Student: What surface does the binder cover on this target, a cysteine methyltransferase from Thermotogae?

Target: MGGKSSLYKRIYETVRRVPRGKVATYGQIANIVGCTPRMVGFALAALKADDVPWHRIVNSKGTISLKDSDWGVIQRQMLEDEGIEFNEKKIDLARFGWQGDEY

Starting minibinder, 82 residues: SVERLLEILKAVLRGDDPDGAAFALFMRELGLSFSEEQKERFISHFSPETQEAFRAALKNGSAEDFERLYDLLKEEYAAQQQ

A model of the two together, with the target as the first chain:
């Protein structure tokens, strides 16, 4: 990996590849990029552009970690608008998980 | 509100957040949902060093800024638990 600017760019490019109606975990993105899940979280927290589908990234349990926060509520609404189904708090990653490792 | 955001942060720092997801959402809510006055009121609850780390993270947004802030917050909350 290059410097931190290069790392952020690679994270954002990878997240852009998650299609509408699918989700990926922070760990999945991290494995593709070659960084830690926390670095993916930091990159999304630093996100300024509105063309990166940050809402499609969920935790390893298939949940939104702060579902009751303003941004957690927005994230759930965006996912539901894309056809993602929640069973209580969880997304079925077998149904809705992005299979980026096959691309 | 500031009170709600403090509760969210406590949950983040107390909880098991190995992938950083909760911290990421906390920073987005602070940075994008609060006025500058509200941000400063929230930040004022922390030590001067942590306040500077918050301001750096909100201004620059680098991974180093977020790592430093996260480490300081973990330390500050650990001290409060003692």
């Amino acid at each position: 990996m290059g410097g931190k600017s290069s790392l952020y760019k690679r994270i954002y490019e990878t997240v852009r590849r998650v299609p509408r109606g699918k989700v990926a975990t922070y760990g999945q993105i991290a494995n593709i990029v070659g960084c830690t899940p926390r670095m993916v979280g930091f990159a999304l927290a630093a996100l300024k552009a509105d063309d990166v589908p940050w809402h499609r990234i969920v935790n390893s349990k298939g949940t939104i970690s702060l579902k009751d926060s303003d941004w957690g509520v927005i994230q759930r609404q965006m996912l539901e608008d894309e056809g993602i189904e929640f069973n209580e708090k969880k997304i079925d990653l077998a149904r809705f998980g992005w299979q980026g490792d096959e691309y | 509100s500031v009170e709600r955001l403090l509760e969210i942060l406590k949950a983040v720092l107390r909880g098991d957040d190995p992938d950083g997801a909760a911290f990421a959402l906390f920073m987005r809510e602070l940075g994008l949902s609060f006025s500058e006055e509200q941000k400063e009121r929230f930040i004022s609850h922390f030590s001067p060093e942590t306040q500077e780390a918050f301001r750096a993270a909100l201004k620059n947004g680098s991974a180093e800024d977020f790592e430093r802030l996260y480490d300081l917050l973990k330390e500050e909350y650990a001290a409060q638990q003692q």

Tutor: It covers a helical patch containing the target's Arg38, Phe42, Ala45 and Ala46, and extends to Leu66 in a loop and Trp71 beyond it. Every structure and outcome here is computed, and none is measured. Each step is compared with the reference, the best design so far.

Student: Binder Ala63, in helix 5, rests against the target's Tyr8. Does swapping alanine 63 to proline make the binder attach better?

Tutor: No, it is predicted to attach about as before, so the reference stays. Proline keeps the same contact, apparently adding little.

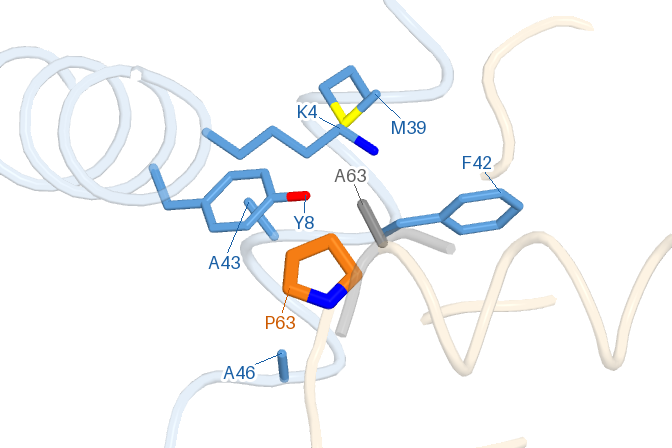
Alanine 63 to proline near target Tyr8, with the old side chain gray, the new one orange and target residues blue. The close-ups each come from a single predicted structure, whose polar contacts are dashed; only those that persist from model to model count as bonds in the text.

Student: Binder Phe66, also in helix 5, lies on the target's Phe42, Ala45 and Ala46. Does phenylalanine 66 to arginine gain or lose affinity?

Tutor: It loses predicted affinity and is dropped. No reliable bound arrangement emerges, probably because a flexible, charged chain is a poor substitute for a ring on this greasy patch.

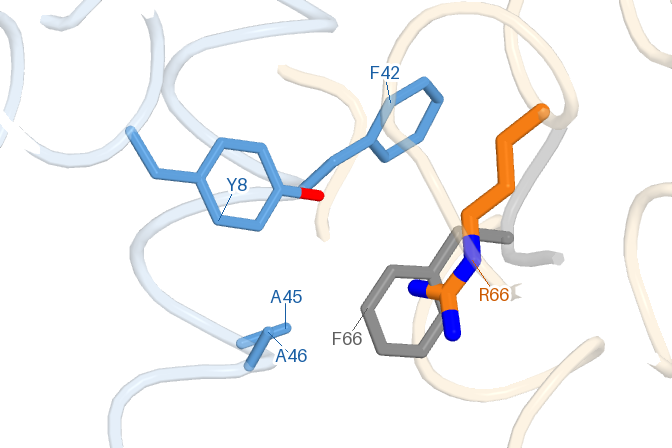
Phenylalanine 66 to arginine, with target Phe42, Ala45 and Ala46.

Student: In helix 1, binder Arg4 hydrogen-bonds to the backbone of target Asp68. Is arginine 4 to phenylalanine an improvement or a liability?

Tutor: A predicted liability, so arginine stays. The variant's placement is uncertain, but phenylalanine cannot make that bond and presumably suits this acidic stretch poorly.

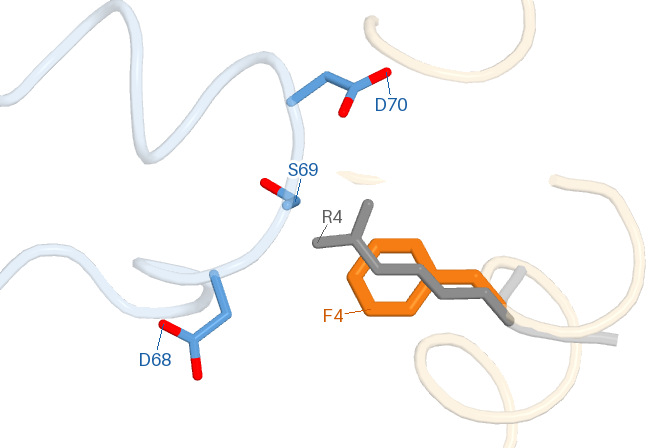
Arginine 4 to phenylalanine, laid onto the earlier design's pose beside target Asp68, Ser69 and Asp70.

Student: Binder Glu67, in helix 5, forms a salt bridge with target Lys4 and touches Phe42. What do you expect from glutamate 67 to glutamine?

Tutor: Stronger predicted binding, and this becomes the reference. The salt bridge goes, the Phe42 contact remains, and binder Arg28 now meets target Ala45. A neutral amide may be easier to bury beside an aromatic ring than a charge is.

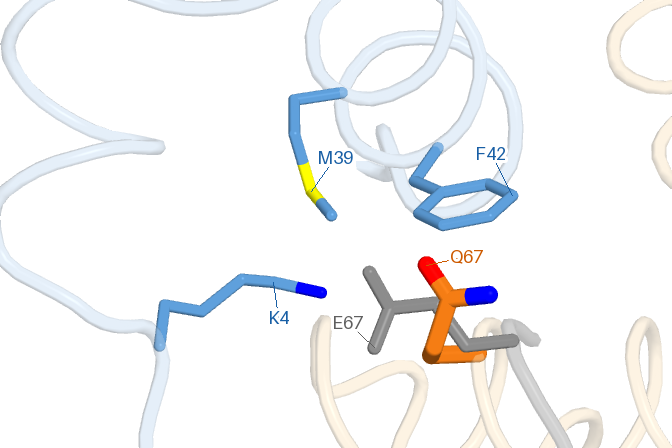
Glutamate 67 to glutamine, with target Lys4, Met39 and Phe42.

Student: Binder Leu32, in helix 2, leans on target Trp71. Is leucine 32 to phenylalanine a gain or a loss?

Tutor: Seemingly a wash in the predictions, so leucine stays. The ring also meets Trp71, while binder Gln67 loses touch with target Phe42. Either hydrophobic side chain appears to serve.

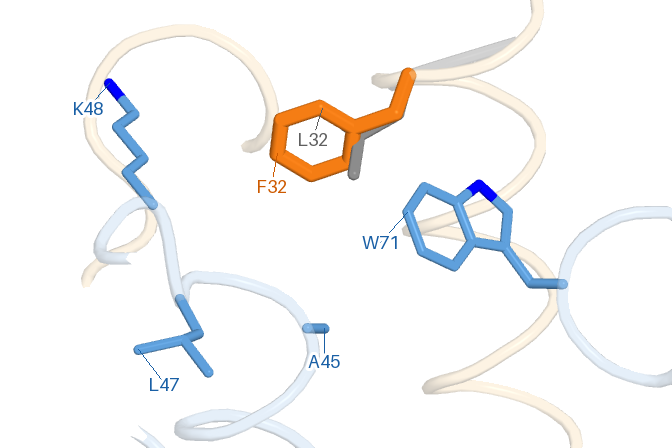
Leucine 32 to phenylalanine, with target Lys48 and Trp71.

Student: Nearby, binder Glu29 touches target Ser69, Asp70 and Trp71, and hydrogen-bonds to the backbone of the latter two despite Asp70's like charge. Does glutamate 29 to aspartate attach better?

Tutor: No, modelled attachment is about the same, and glutamate stays. Aspartate still touches Trp71 and sits near Asp70, but lacks the hydrogen bonds, so those alone seem not to be decisive.

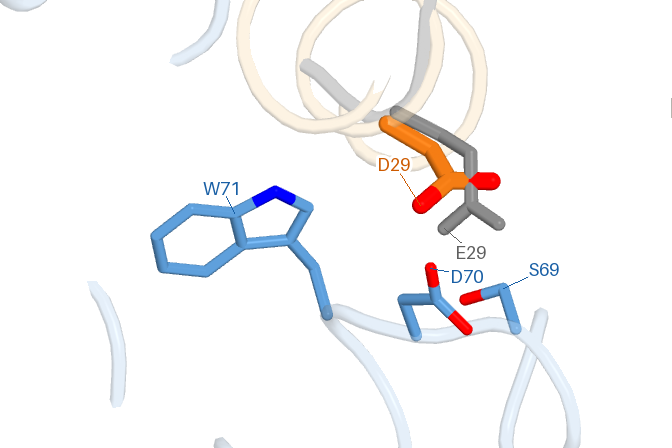
Glutamate 29 to aspartate, with target Ser69, Asp70 and Trp71.

Student: Binder Ile8, in helix 1, sits against target Leu66. Does isoleucine 8 to tryptophan gain or lose affinity?

Tutor: It loses a great deal of predicted affinity and is discarded. With no trustworthy placement to inspect, I can only suggest that the fused rings fit badly against this loop.

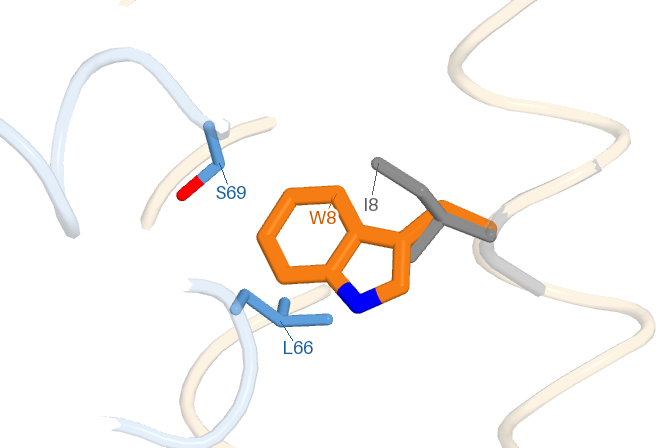
Isoleucine 8 to tryptophan, laid onto the earlier design's pose beside target Leu66 and Ser69.

Student: Binder Gly31, in helix 2, has no lasting contact with the target. Does glycine 31 to arginine help or hurt?

Tutor: It improves predicted binding and enters the reference. Arginine hydrogen-bonds to the backbone of target Ala45 and Leu47 and touches Ala46. Binder Arg4 also gains a salt bridge with target Asp70, though binder Arg28 and Glu29 give up some contacts. Carbonyls exposed at the end of a target helix are likely good partners for a long, positive donor.

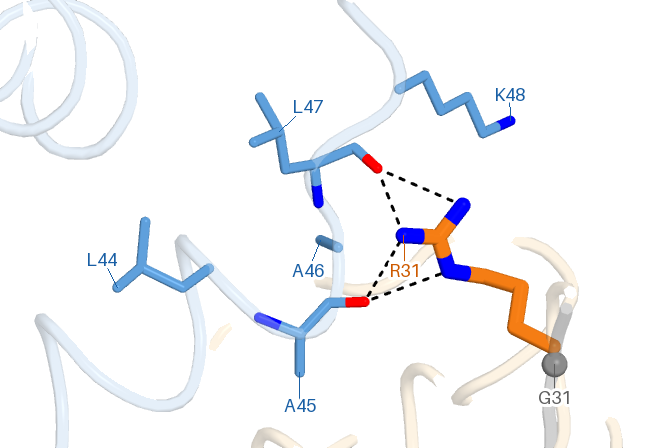
Glycine 31 to arginine, with target Ala45, Ala46 and Leu47.

Student: The backbone of binder Ala63 now hydrogen-bonds to target Tyr8. What should alanine 63 to proline do here?

Tutor: Probably nothing to predicted strength, so alanine stays. Proline rests on Tyr8 without that bond, and binder Tyr70 gains a hydrogen bond to target Arg38. These changes may offset each other.

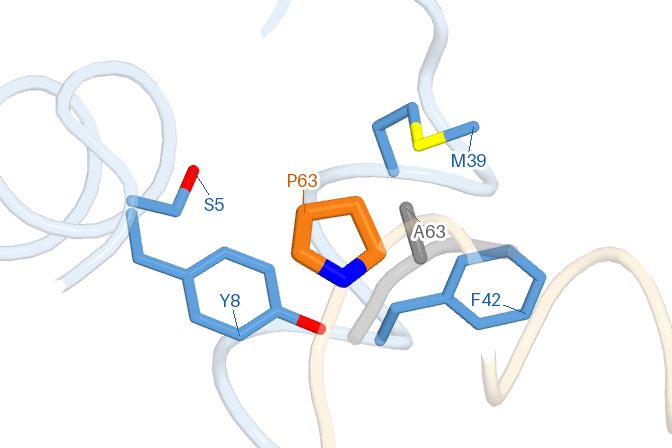
Alanine 63 to proline, with target Tyr8, Met39 and Phe42.

Student: Binder Glu29 still touches target Asp70 and Trp71 and bonds to their backbone. Is glutamate 29 to leucine a gain or a loss?

Tutor: A predicted loss, so it is set aside. Leucine removes the like charge but keeps only the Trp71 contact. Since aspartate is tolerated without the hydrogen bonds, the site may simply prefer a polar or acidic group.

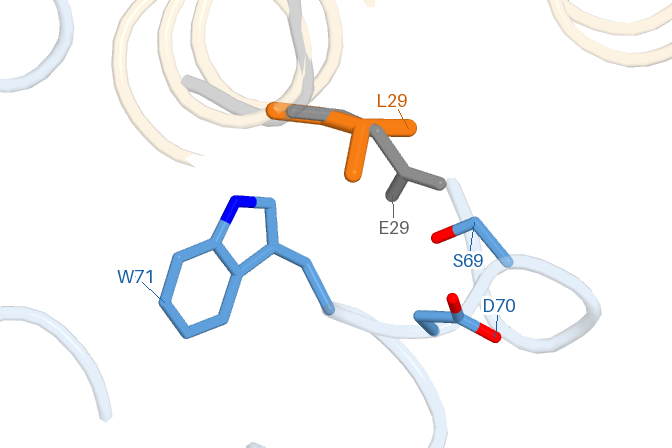
Glutamate 29 to leucine, with target Ser69, Asp70 and Trp71.

Student: Binder Phe66 covers target Phe42, Ala45 and Ala46. Does phenylalanine 66 to histidine attach better?

Tutor: No, it is predicted to attach less well, and phenylalanine stays. Histidine touches Phe42 and Ala46 but misses Ala45. Binder Arg28 gains bonds to the target backbone, while Arg31 loses its bond to target Leu47. The smaller, more polar ring probably covers the patch less effectively.

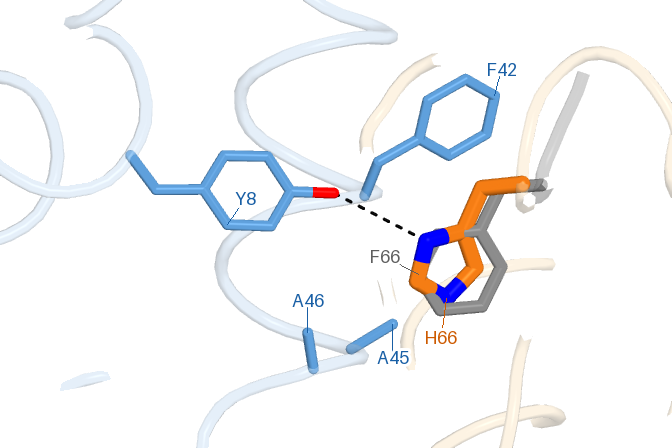
Phenylalanine 66 to histidine, with target Phe42, Ala45 and Ala46.

Student: Binder Tyr70, in helix 5, lies against target Arg38. Does tyrosine 70 to leucine gain or lose affinity?

Tutor: It gains predicted affinity and becomes the reference. Yet leucine only grazes Arg38, and binder Lys74 comes near that same positive charge. The contacts do not explain the gain.

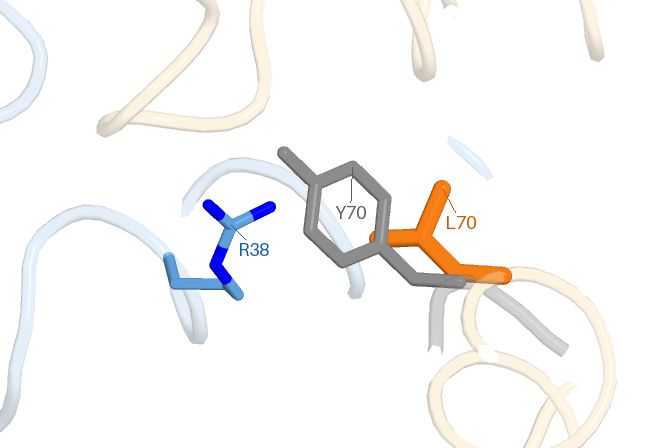
Tyrosine 70 to leucine, with target Arg38.

Student: Binder Ala63 now touches target Met39, besides its backbone bond to Tyr8. Does alanine 63 to proline help or hurt in this setting?

Tutor: It is computed to be neutral, and the reference stands. Proline touches target Lys4, Tyr8 and Met39 but lacks the bond, and binder Asp19 leaves target Pro37. Either small residue seems to fit.

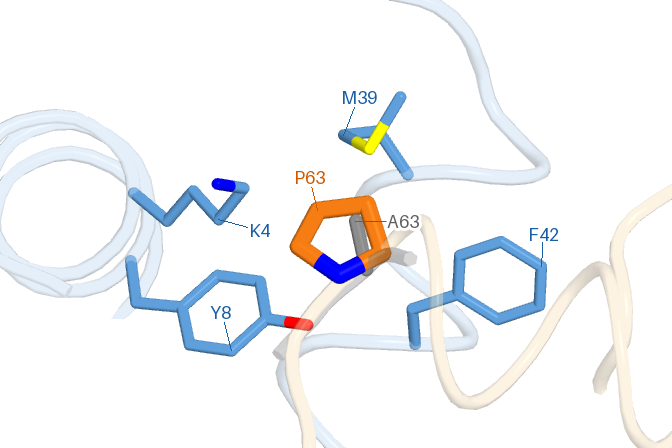
Alanine 63 to proline, with target Lys4, Tyr8 and Met39.

Student: Binder Gly20, at the start of helix 2, just brushes target Gly41. What do you expect from glycine 20 to proline?

Tutor: Much stronger predicted binding, so it joins the reference. Proline nestles against target Tyr26, Pro37 and Arg38. Binder Asp19 leaves Tyr26 and Pro37 and hydrogen-bonds to target Ser65, while binder Asp17 forms a salt bridge with Arg38. Binder Leu70 now touches Arg38 too, and Lys74 is no longer close to it. Proline suits a helix's first turn, so it plausibly stiffens the backbone while supplying nonpolar surface.

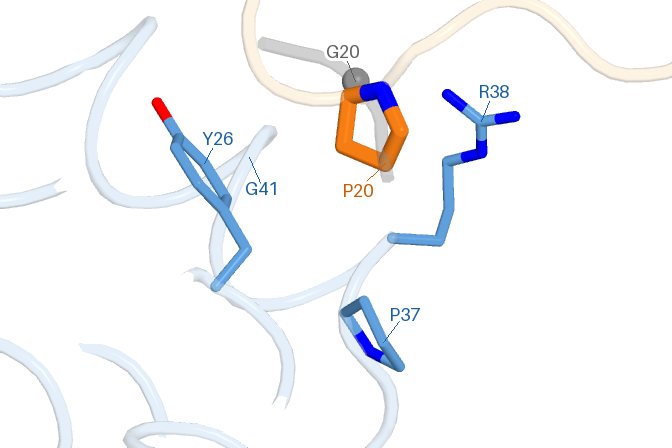
Glycine 20 to proline, with target Tyr26, Pro37, Arg38 and Gly41.

Student: Binder Lys59, in helix 4, hardly reaches target Lys48. Is lysine 59 to glutamate a gain or a loss?

Tutor: Seemingly neither in the predictions, so lysine stays. Glutamate is similarly remote, probably too far away for the opposite charge to matter. Binder Leu70 loses a contact with target Phe42.

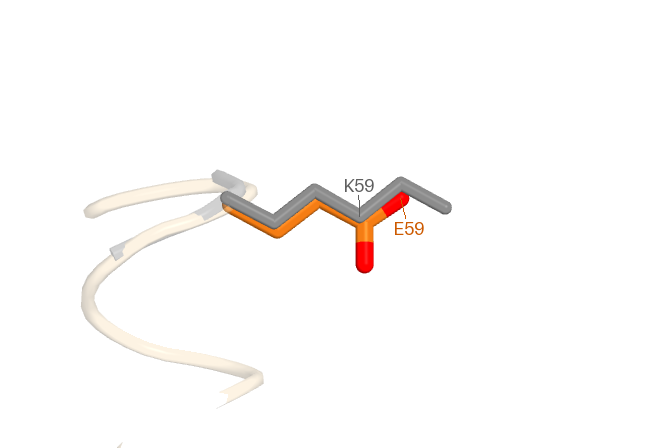
Lysine 59 to glutamate, with no target residue close enough to be drawn.

Student: Binder Phe66 remains on target Phe42, Ala45 and Ala46. With this reference, does phenylalanine 66 to histidine attach better?

Tutor: No, modelled attachment is weaker, and the swap is dropped. Histidine keeps all those neighbours this time, although packing by binder Phe23, Ala24 and Leu70 shifts or is lost. That suggests the ring's nonpolar character matters as well as its reach.

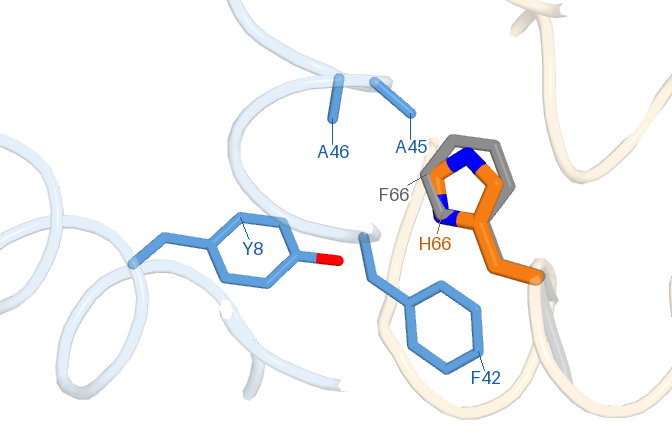
Phenylalanine 66 to histidine, with target Tyr8, Phe42, Ala45 and Ala46.

Student: Binder Ile8 still contacts target Leu66. Does isoleucine 8 to tyrosine gain or lose affinity?

Tutor: It gains predicted affinity and is carried forward. Tyrosine spans target Leu66 and Ser69. Binder Glu29 gains a hydrogen bond to Ser69, and Gln67 one to target Arg38, though binder Val12 loses Leu66, and Pro18 and Pro20 lose Arg38. A single ring with a polar tip may fit where tryptophan does not, but the two swaps are made in different references.

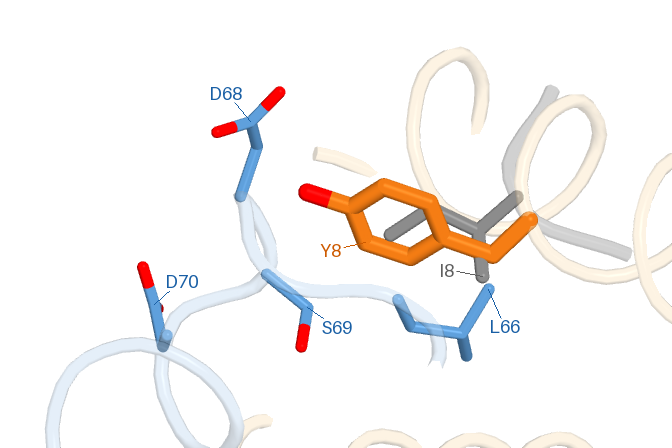
Isoleucine 8 to tyrosine, with target Leu66, Asp68, Ser69 and Asp70.

Student: Binder Arg31 bonds to the backbone of target Ala45 and Leu47. Does arginine 31 to glycine help or hurt?

Tutor: It is a predicted liability, so arginine stays. Glycine makes no stable contact, and binder Pro20 regaining target Arg38 does not compensate. This reversal supports the idea that arginine's backbone bonds contribute.

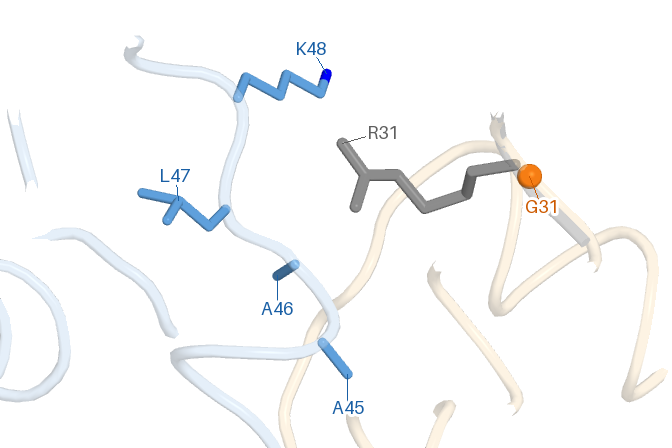
Arginine 31 to glycine, with target Ala45, Ala46 and Leu47.

Student: Binder Gly61, in a loop, hydrogen-bonds through its backbone to target Tyr8. What should glycine 61 to alanine do?

Tutor: Probably nothing to predicted strength, and glycine stays. Alanine keeps the bond and adds a contact with target Ala46, apparently too minor to matter.

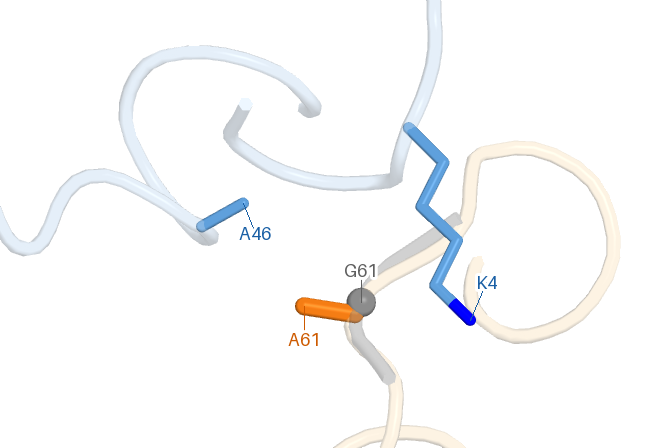
Glycine 61 to alanine, with target Lys4 and Ala46.

Student: Which design is best overall?

Tutor: The one carrying Tyr8, Pro20, Arg31, Gln67 and Leu70. It is predicted to bind far better than the start, with a confidently modelled interface.

Its sequence: SVERLLEYLKAVLRGDDPDPAAFALFMRELRLSFSEEQKERFISHFSPETQEAFRAALKNGSAEDFQRLLDLLKEEYAAQQQ

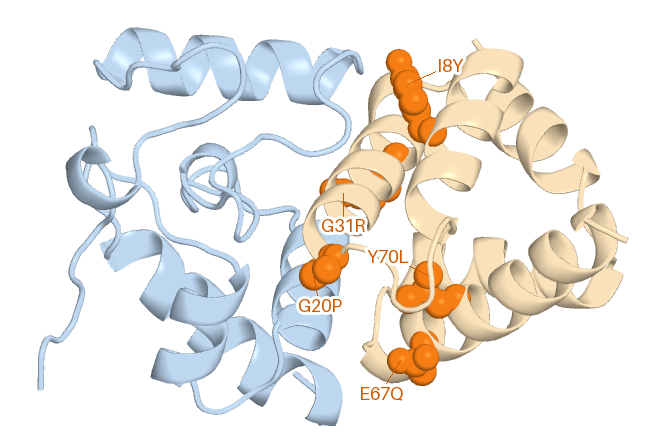
The whole final complex, with the target pale blue, the binder pale orange and side chains that differ from the start as orange spheres.

Student: What does this target want from a binder?

Tutor: The predictions favor a nonpolar ring at binder position 66 over target Phe42, Ala45 and Ala46, with neutral glutamine at 67 and leucine at 70 alongside. Helix 2 carries much of the remaining interface. There they favor proline at 20 against target Tyr26 and Pro37, arginine at 31 reaching the target backbone, and an acidic residue at 29 and a hydrophobic one at 32 beside target Trp71. In helix 1 they favor tyrosine at 8 against target Leu66 and Ser69, and keeping arginine at 4.

The swaps at binder positions 59, 61 and 63 make little predicted difference. The choices to avoid, by these predictions, are arginine or histidine at 66, tryptophan at 8, phenylalanine at 4, leucine at 29, and glycine at 20 or 31.